# Fitting a helical minibinder to a GGDEF domain protein

The starting design is a 73-residue minibinder that rests its first and third helices against a GGDEF domain-containing protein from the bacterial division TA06.

Target sequence: MNQGLHTAVVRRRLNEEVLRAERYGHFLSVLVLHVMNGDSESAGFVGAFSILRSVMRGDIRRTDHLQETRSGVLFFILPETPEEGALVVARRMQEHVGPYRVSGSGREASCQLQSRALITSYPVDGSSGDELLDNVDVLGSLVRHHGEEEIYIYSECGDAGSPR

Starting binder: SRSPQVRQYLRSAAFLLEYFLEQARDDPELKREMLAFFERFVAEAESGDPKVVFEAFKRFARAYRRLKRRLRR

The two are predicted to dock like this:
């Protein structure tokens, strides 16, 4: 059912932004960044993730929206941004994640953090905020079951998770 | 004379087309179908009216999604 990738706050904001995009003929992209390979409840991970969020907030436009929807998950709403622009943003955000290390349970030193990015865009992937959120859920399923890619783009792989 | 918005729509459509043609390189009929939709979009984009071109882009995007499902077969 709900896979925990968005909140009511994100849904409301996204629906508002899609209506604006439709009114003015703008692109809009959703980027969801998963940060992993740490214990999401450890103080070390919580601290690192808090710093990452602050750095990323400073590295997006003032009109962009960033929301932590749960531990390790950052939800970006990128107005006036087509799919290819969201890809650039995703790569830049993932570069911020790469330097961080947290202590791994049962390991000697530390584990480097990893990230996976999910991208879906208006209007190429749908016509409403709810459709884009559904696309995020589809991509989230692909990451859990086939998670070898660093970036998943709905226009490229959105139906790839369908059974044969 | 083209608006920044129309240029952006054209670039985005071209980006989608390039990706599609690479994915469909072994399926000439599917490539032909996608090219036909792209040609239709380009023809509508000649109007230069951002509102008209955006509506045309949305039709192109729907065709893109529909044809993409066939690539997975």

On binder helix 1, Gln8, Tyr9 and Ser12 gather around the target's Phe27. Binder helix 3 follows the target loop from Pro123 to Asp125 and reaches target Ser155, Glu156 and Ala160.

All structures here are computed, and the binding verdicts come from scoring their interfaces, with nothing measured. Each design mutates the template, meaning the best binder so far. Mutations are always in the binder.

## Ala61 to Gly

Problem: Would Ala61 to Gly be predicted to loosen the binder's grip?

Solution: Yes, the modelled grip loosens. Ala61 sits against target Val124, and with glycine there is no reliable pose. Glycine removes the contacting methyl group and tends to destabilize helices, either of which could explain the loss.

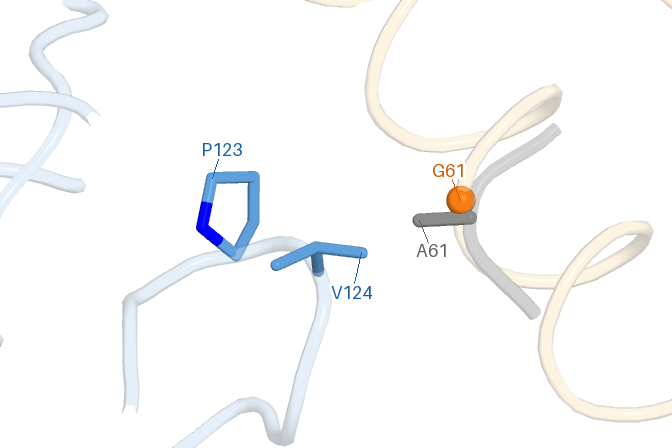
Ala61 to Gly beside target Pro123 and Val124, with the old side chain gray, the new one orange and target residues blue. Throughout, dashed lines are the polar contacts of just the one model drawn; a bond that most other predictions lack is treated as absent in the text.

## Gln8 to Trp, Tyr9 to Trp and Arg72 to Phe

Problem: Do these three mutations gain or lose predicted affinity?

Solution: They lose it. In the template, Gln8 and Tyr9 touch target Phe27, Tyr9 hydrogen-bonds to the backbone of target Gly25, and Arg72 meets target Ala160. The variant has no convincing placement. The new rings may be too bulky, but no single mutation can be blamed.

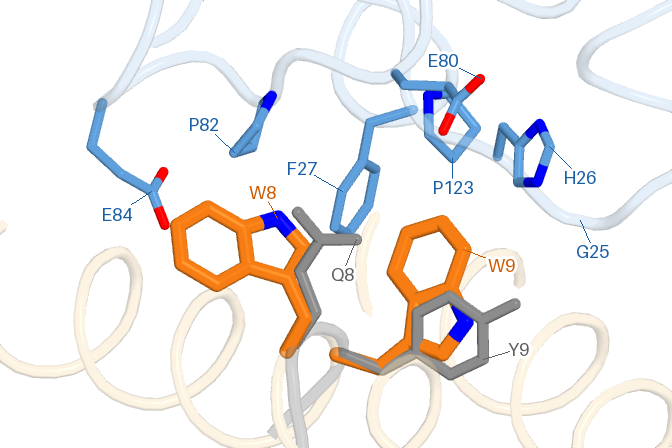
Gln8 to Trp and Tyr9 to Trp, laid onto the template's pose near target Gly25, His26 and Phe27.

## Gln5 to Arg and Tyr19 to Lys

Problem: Could you tell me how this pair changes computed affinity?

Solution: Computed affinity rises, and this becomes the template. Arg5 keeps glutamine's hydrogen bond to the backbone of target Tyr24. Lys19 trades tyrosine's bond to the target Glu156 backbone for salt bridges with target Glu83 and Glu156, while binder Gln8 slips off target Phe27. A positive charge plausibly suits this acidic patch, though the mutations are not tested separately.

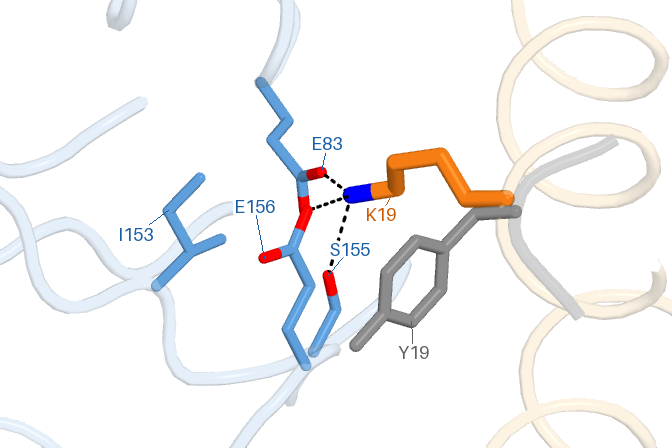
Tyr19 to Lys near target Glu83, Ser155 and Glu156.

## Ser12 to Met and Arg65 to Lys

Problem: Is this variant modelled as a stronger binder or a weaker one?

Solution: A weaker one, and its docking is uncertain. Ser12 lies against target Phe27. Arg65 lies along target Val124 and Asp125, bonds to the latter's backbone and forms a salt bridge with target Asp159. Methionine may crowd the ring, or lysine may miss arginine's hydrogen bonds.

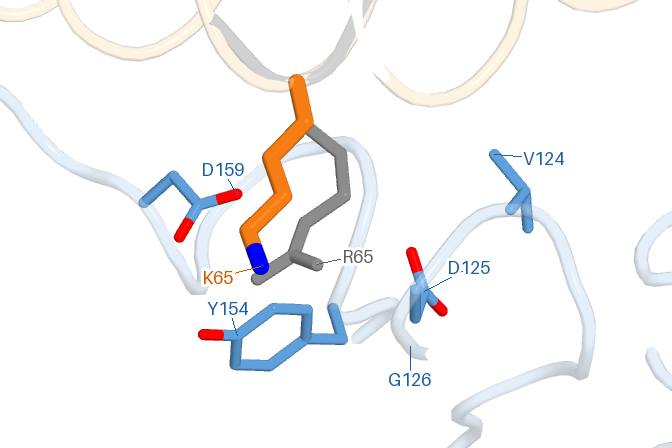
Arg65 to Lys, laid onto the template's pose near target Val124, Asp125 and Asp159.

## Lys58 to Asn

Problem: Would Lys58 to Asn be expected to raise or lower binding?

Solution: Most likely lower it, by a lot. Lys58 forms a salt bridge with target Glu22 and leans on target Pro123. Short, neutral asparagine probably cannot do both jobs, and no dependable complex emerges.

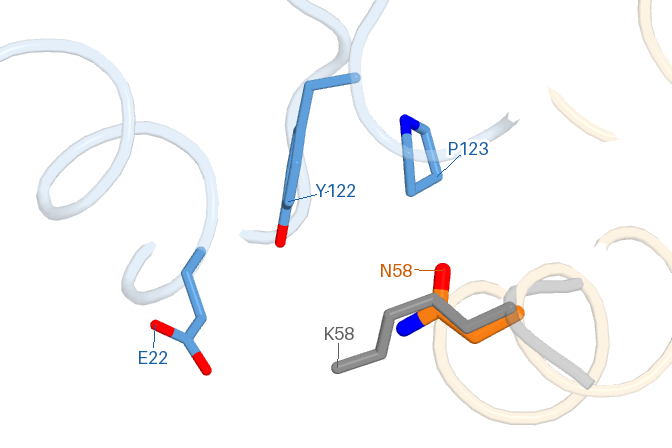
Lys58 to Asn near target Glu22, Tyr122 and Pro123.

## Lys58 to Tyr

Problem: With Lys58 to Tyr, would the modelled binder lose grip?

Solution: Yes, its predicted grip loosens sharply, and its position is unresolved. Tyrosine offers surface for target Pro123 but no charge for target Glu22. Since a small and a large neutral residue both fare badly, lysine's charge probably matters.

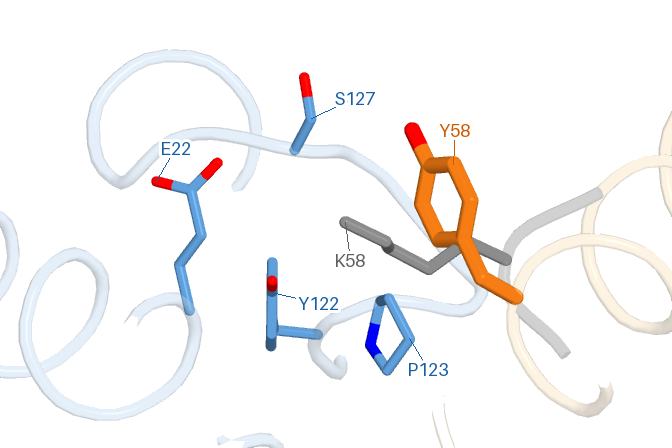
Lys58 to Tyr near target Glu22, Pro123 and Ser127.

## Arg65 to Met

Problem: Does Arg65 to Met gain or lose computed affinity?

Solution: Neither; it is roughly conserved, so the template keeps arginine. Methionine gives up the polar links to target Asp125 and Asp159 but nestles against target Val124, Tyr154 and Ser155. Binder Gln8 regains target Phe27 and binder Ser12 bonds to target Glu84, while binder Lys68 loses its bond to the target Ser155 backbone. The new contacts apparently offset the lost ones.

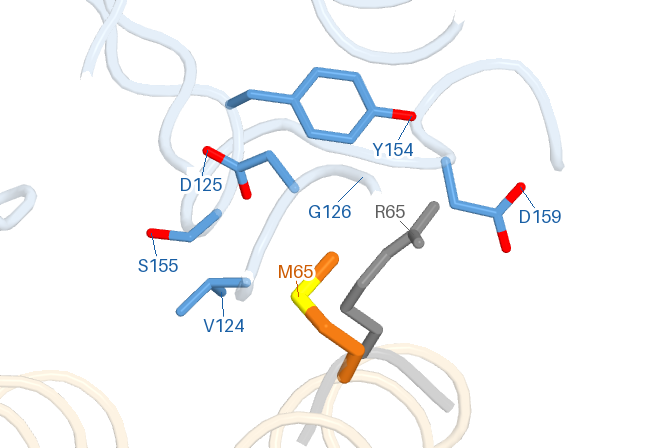
Arg65 to Met among target Val124, Asp125, Tyr154, Ser155 and Asp159.

## Phe57 to Leu

Problem: Could you say whether Phe57 to Leu loses or gains predicted affinity?

Solution: It gains a great deal, and Leu57 joins the template. Both side chains touch target Phe27 and Pro123, so the contacts alone do not explain the gain. The smaller, still hydrophobic leucine may simply fit more comfortably.

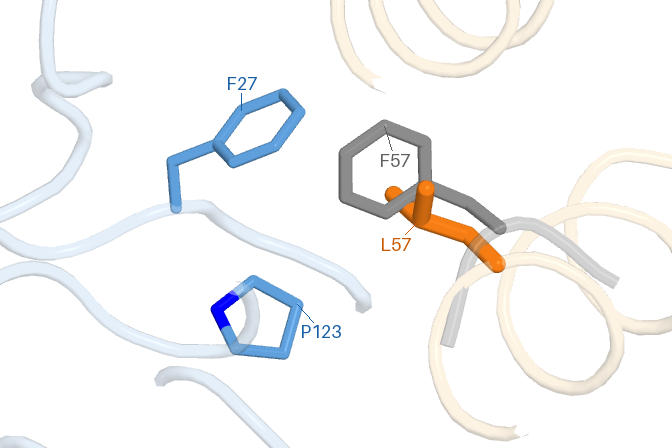
Phe57 to Leu beside target Phe27 and Pro123.

## Tyr9 to Phe and Lys19 to Leu

Problem: Which describes this variant's predicted binding, stronger or weaker?

Solution: Far weaker, with no trustworthy pose. Phenylalanine lacks the hydroxyl that Tyr9 offers the target Gly25 backbone. Leucine cannot reproduce Lys19's salt bridges to target Glu83 and Glu156 or its hydrogen bond to target Ser155. Either loss could be responsible.

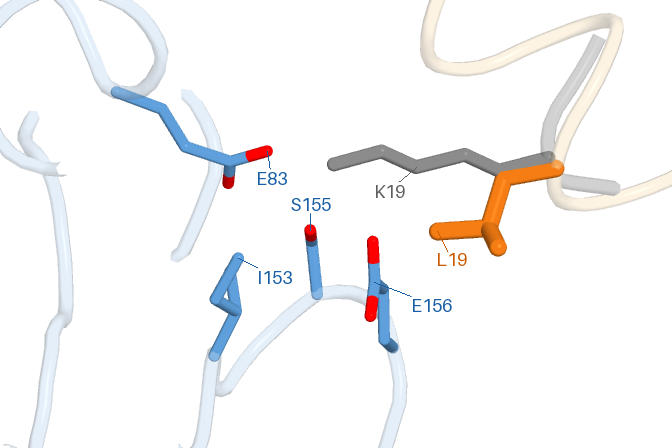
Lys19 to Leu near target Glu83, Ser155 and Glu156.

## Tyr9 to Leu

Problem: Should we expect Tyr9 to Leu to raise or lower binding?

Solution: The model lowers it steeply and cannot place the binder with confidence. Tyr9 rests on target Gly25 and Phe27 while bonding to the glycine's backbone. Leucine has neither ring nor hydroxyl, suggesting that hydrophobicity alone is not enough here.

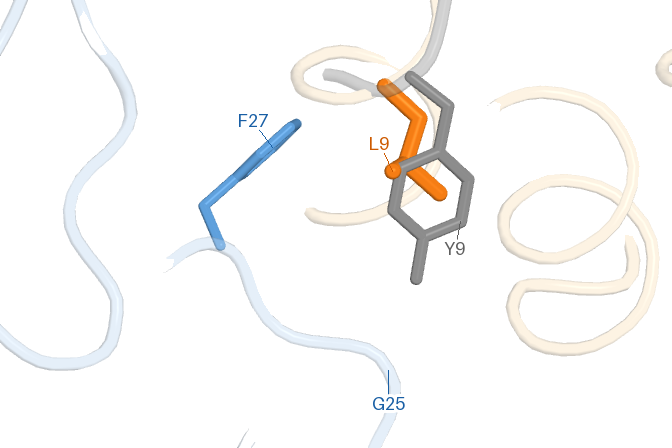
Tyr9 to Leu beside target Gly25 and Phe27.

## Glu22 to Arg

Problem: Would changing the binder's Glu22 to Arg loosen its predicted grip?

Solution: No, the modelled grip tightens, and Arg22 is carried forward. The glutamate makes no lasting target contact, whereas arginine forms a salt bridge with target Glu156. Binder Leu71 also gains a backbone hydrogen bond with target Gly161. Reversing the charge probably turns a mismatch with this acidic surface into an attraction.

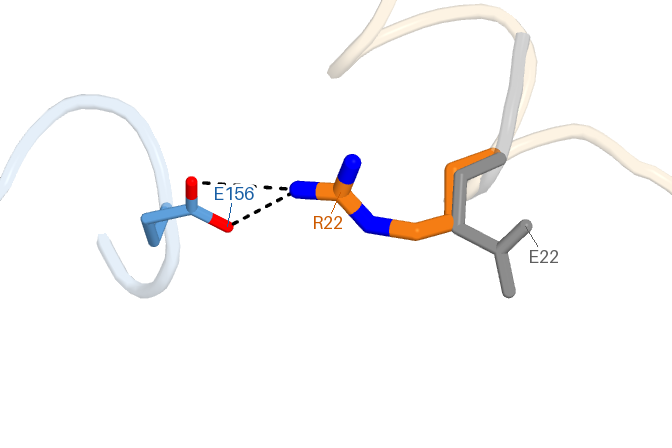
Binder Glu22 to Arg beside target Glu156.

## Tyr9 to Leu, Leu16 to Phe and Arg65 to Tyr

Problem: Does this combination gain or lose modelled affinity?

Solution: It loses heavily, and no clear binding mode appears. The mutations replace Tyr9 at target Gly25 and Phe27, Leu16 at target Val124, and Arg65, now bonded to the backbone of target Pro123 and Val124. Leu9 was very costly alone and could account for this, so we learn little about the two new rings.

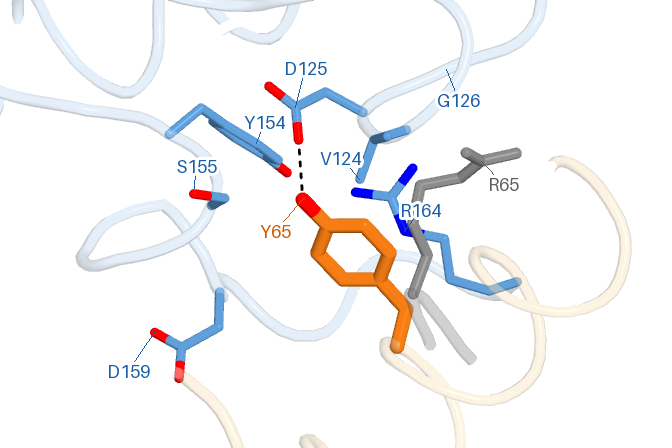
Arg65 to Tyr near target Val124, Asp125 and Gly126.

## Arg5 to Gly, Phe15 to Ala and Lys19 to Leu

Problem: Can you tell me which way these mutations move predicted affinity?

Solution: Downward. Gly5 loses arginine's hydrogen bonds to target Tyr24 and His26, and Ala15 loses phenylalanine's contact with target Glu84. Leu19 touches target Ser155 and Glu156 but forms no salt bridges. Binder Arg22 and Leu71 also lose their links, though binder Gln23 gains a bond to the target Glu156 backbone. The cost may be shared among these losses.

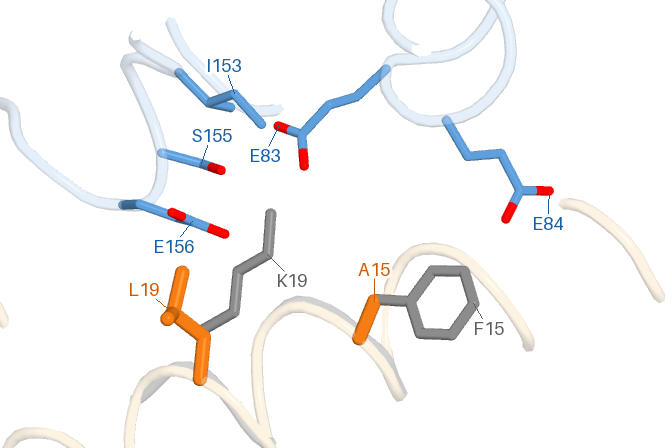
Lys19 to Leu and Phe15 to Ala near target Glu83, Glu84 and Glu156.

## Gln8 to Ala and Arg72 to Ala

Problem: Is this variant a stronger or weaker binder in the model?

Solution: Neither; it is predicted to bind about equally, and the template stays. Position 8 only grazes target Phe27 before and after, and Ala72 drops arginine's faint contact with target Gly161. Binder Leu71 loses its bond to that glycine too. These contacts seem to contribute little.

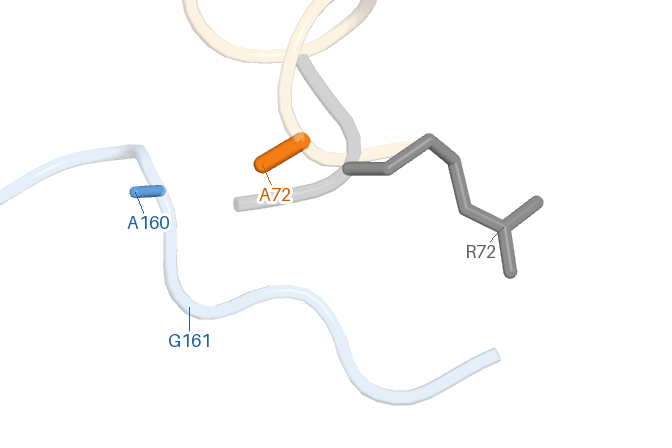
Arg72 to Ala near target Ala160 and Gly161.

## Arg72 to Ala

Problem: Would Arg72 to Ala alone be expected to raise or lower binding?

Solution: Neither; predicted binding is about unchanged, and the mutation is not kept. Arg72, near the binder's end, merely brushes target Gly161, so alanine has little to lose.

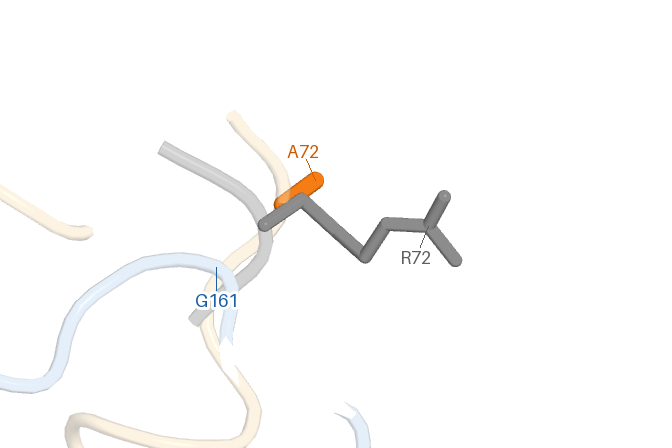
Arg72 to Ala beside target Gly161.

## Leu16 to Thr, Lys51 to Arg and Arg72 to Ala

Problem: Would these three mutations loosen the computed grip?

Solution: No, the predicted grip tightens, and all three are kept. Lys51 has no stable target contact, but Arg51 hydrogen-bonds to the backbone of target Glu22 and Arg23. Thr16 only skims target Val124, where leucine sat firmly, and Ala72 lightly touches target Asp159 and Ala160.

Nearby, binder Gln8 settles on target Phe27, Gln23 bonds to the target Ser155 backbone, and Phe54 meets target Glu22. Binder Phe54 and Lys58 leave target Pro123, and Lys19 loses its salt bridge to target Glu156. Since Ala72 alone was neutral, Arg51 or Thr16 probably drives the gain, but neither is isolated.

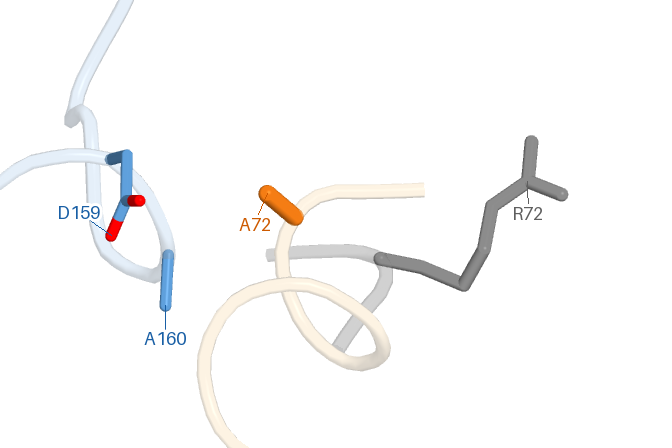
Arg72 to Ala near target Asp159 and Ala160, with the old binder laid onto the new pose.

## The overall best design

That last design is the best of the run, with a confidently modelled interface and far better predicted binding than the start. It carries Gln5 to Arg, Leu16 to Thr, Tyr19 to Lys, Glu22 to Arg, Lys51 to Arg, Phe57 to Leu and Arg72 to Ala.

Final binder: SRSPRVRQYLRSAAFTLEKFLRQARDDPELKREMLAFFERFVAEAESGDPRVVFEALKRFARAYRRLKRRLAR

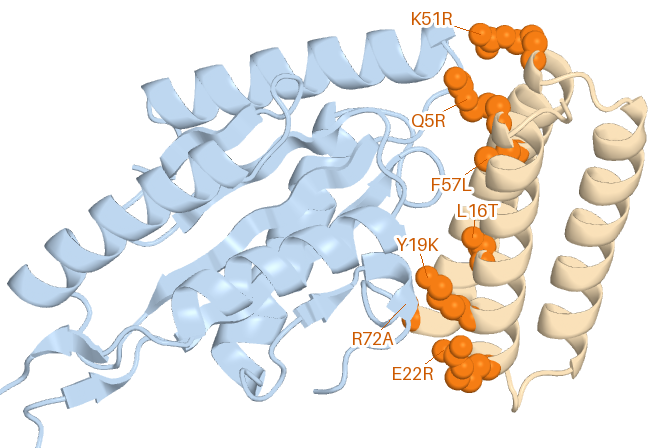
The final complex, with the target pale blue, the binder pale orange and side chains that differ from the start as orange spheres.

## What this target wants

The predictions favor a closely fitted hydrophobic center: binder Leu57 against target Phe27 and Pro123, Ala61 against target Val124, and Tyr9 covering target Phe27 while bonding to the target Gly25 backbone.

Around that center, they favor long, positive side chains. Binder Lys58 pairs with target Glu22, Lys19 with target Glu83, and Arg22 with target Glu156. Arginines at binder positions 5, 51 and 65 hydrogen-bond to target backbone, although the first two arrived alongside other mutations and methionine does about as well at 65. Binder positions 8 and 72 tolerate alanine.

The models argue against asparagine or tyrosine at binder position 58, leucine at 9, glycine at 61 and glutamate at 22. Every combination that puts leucine at 19 or adds new aromatic rings also scores worse, though individual blame there remains uncertain.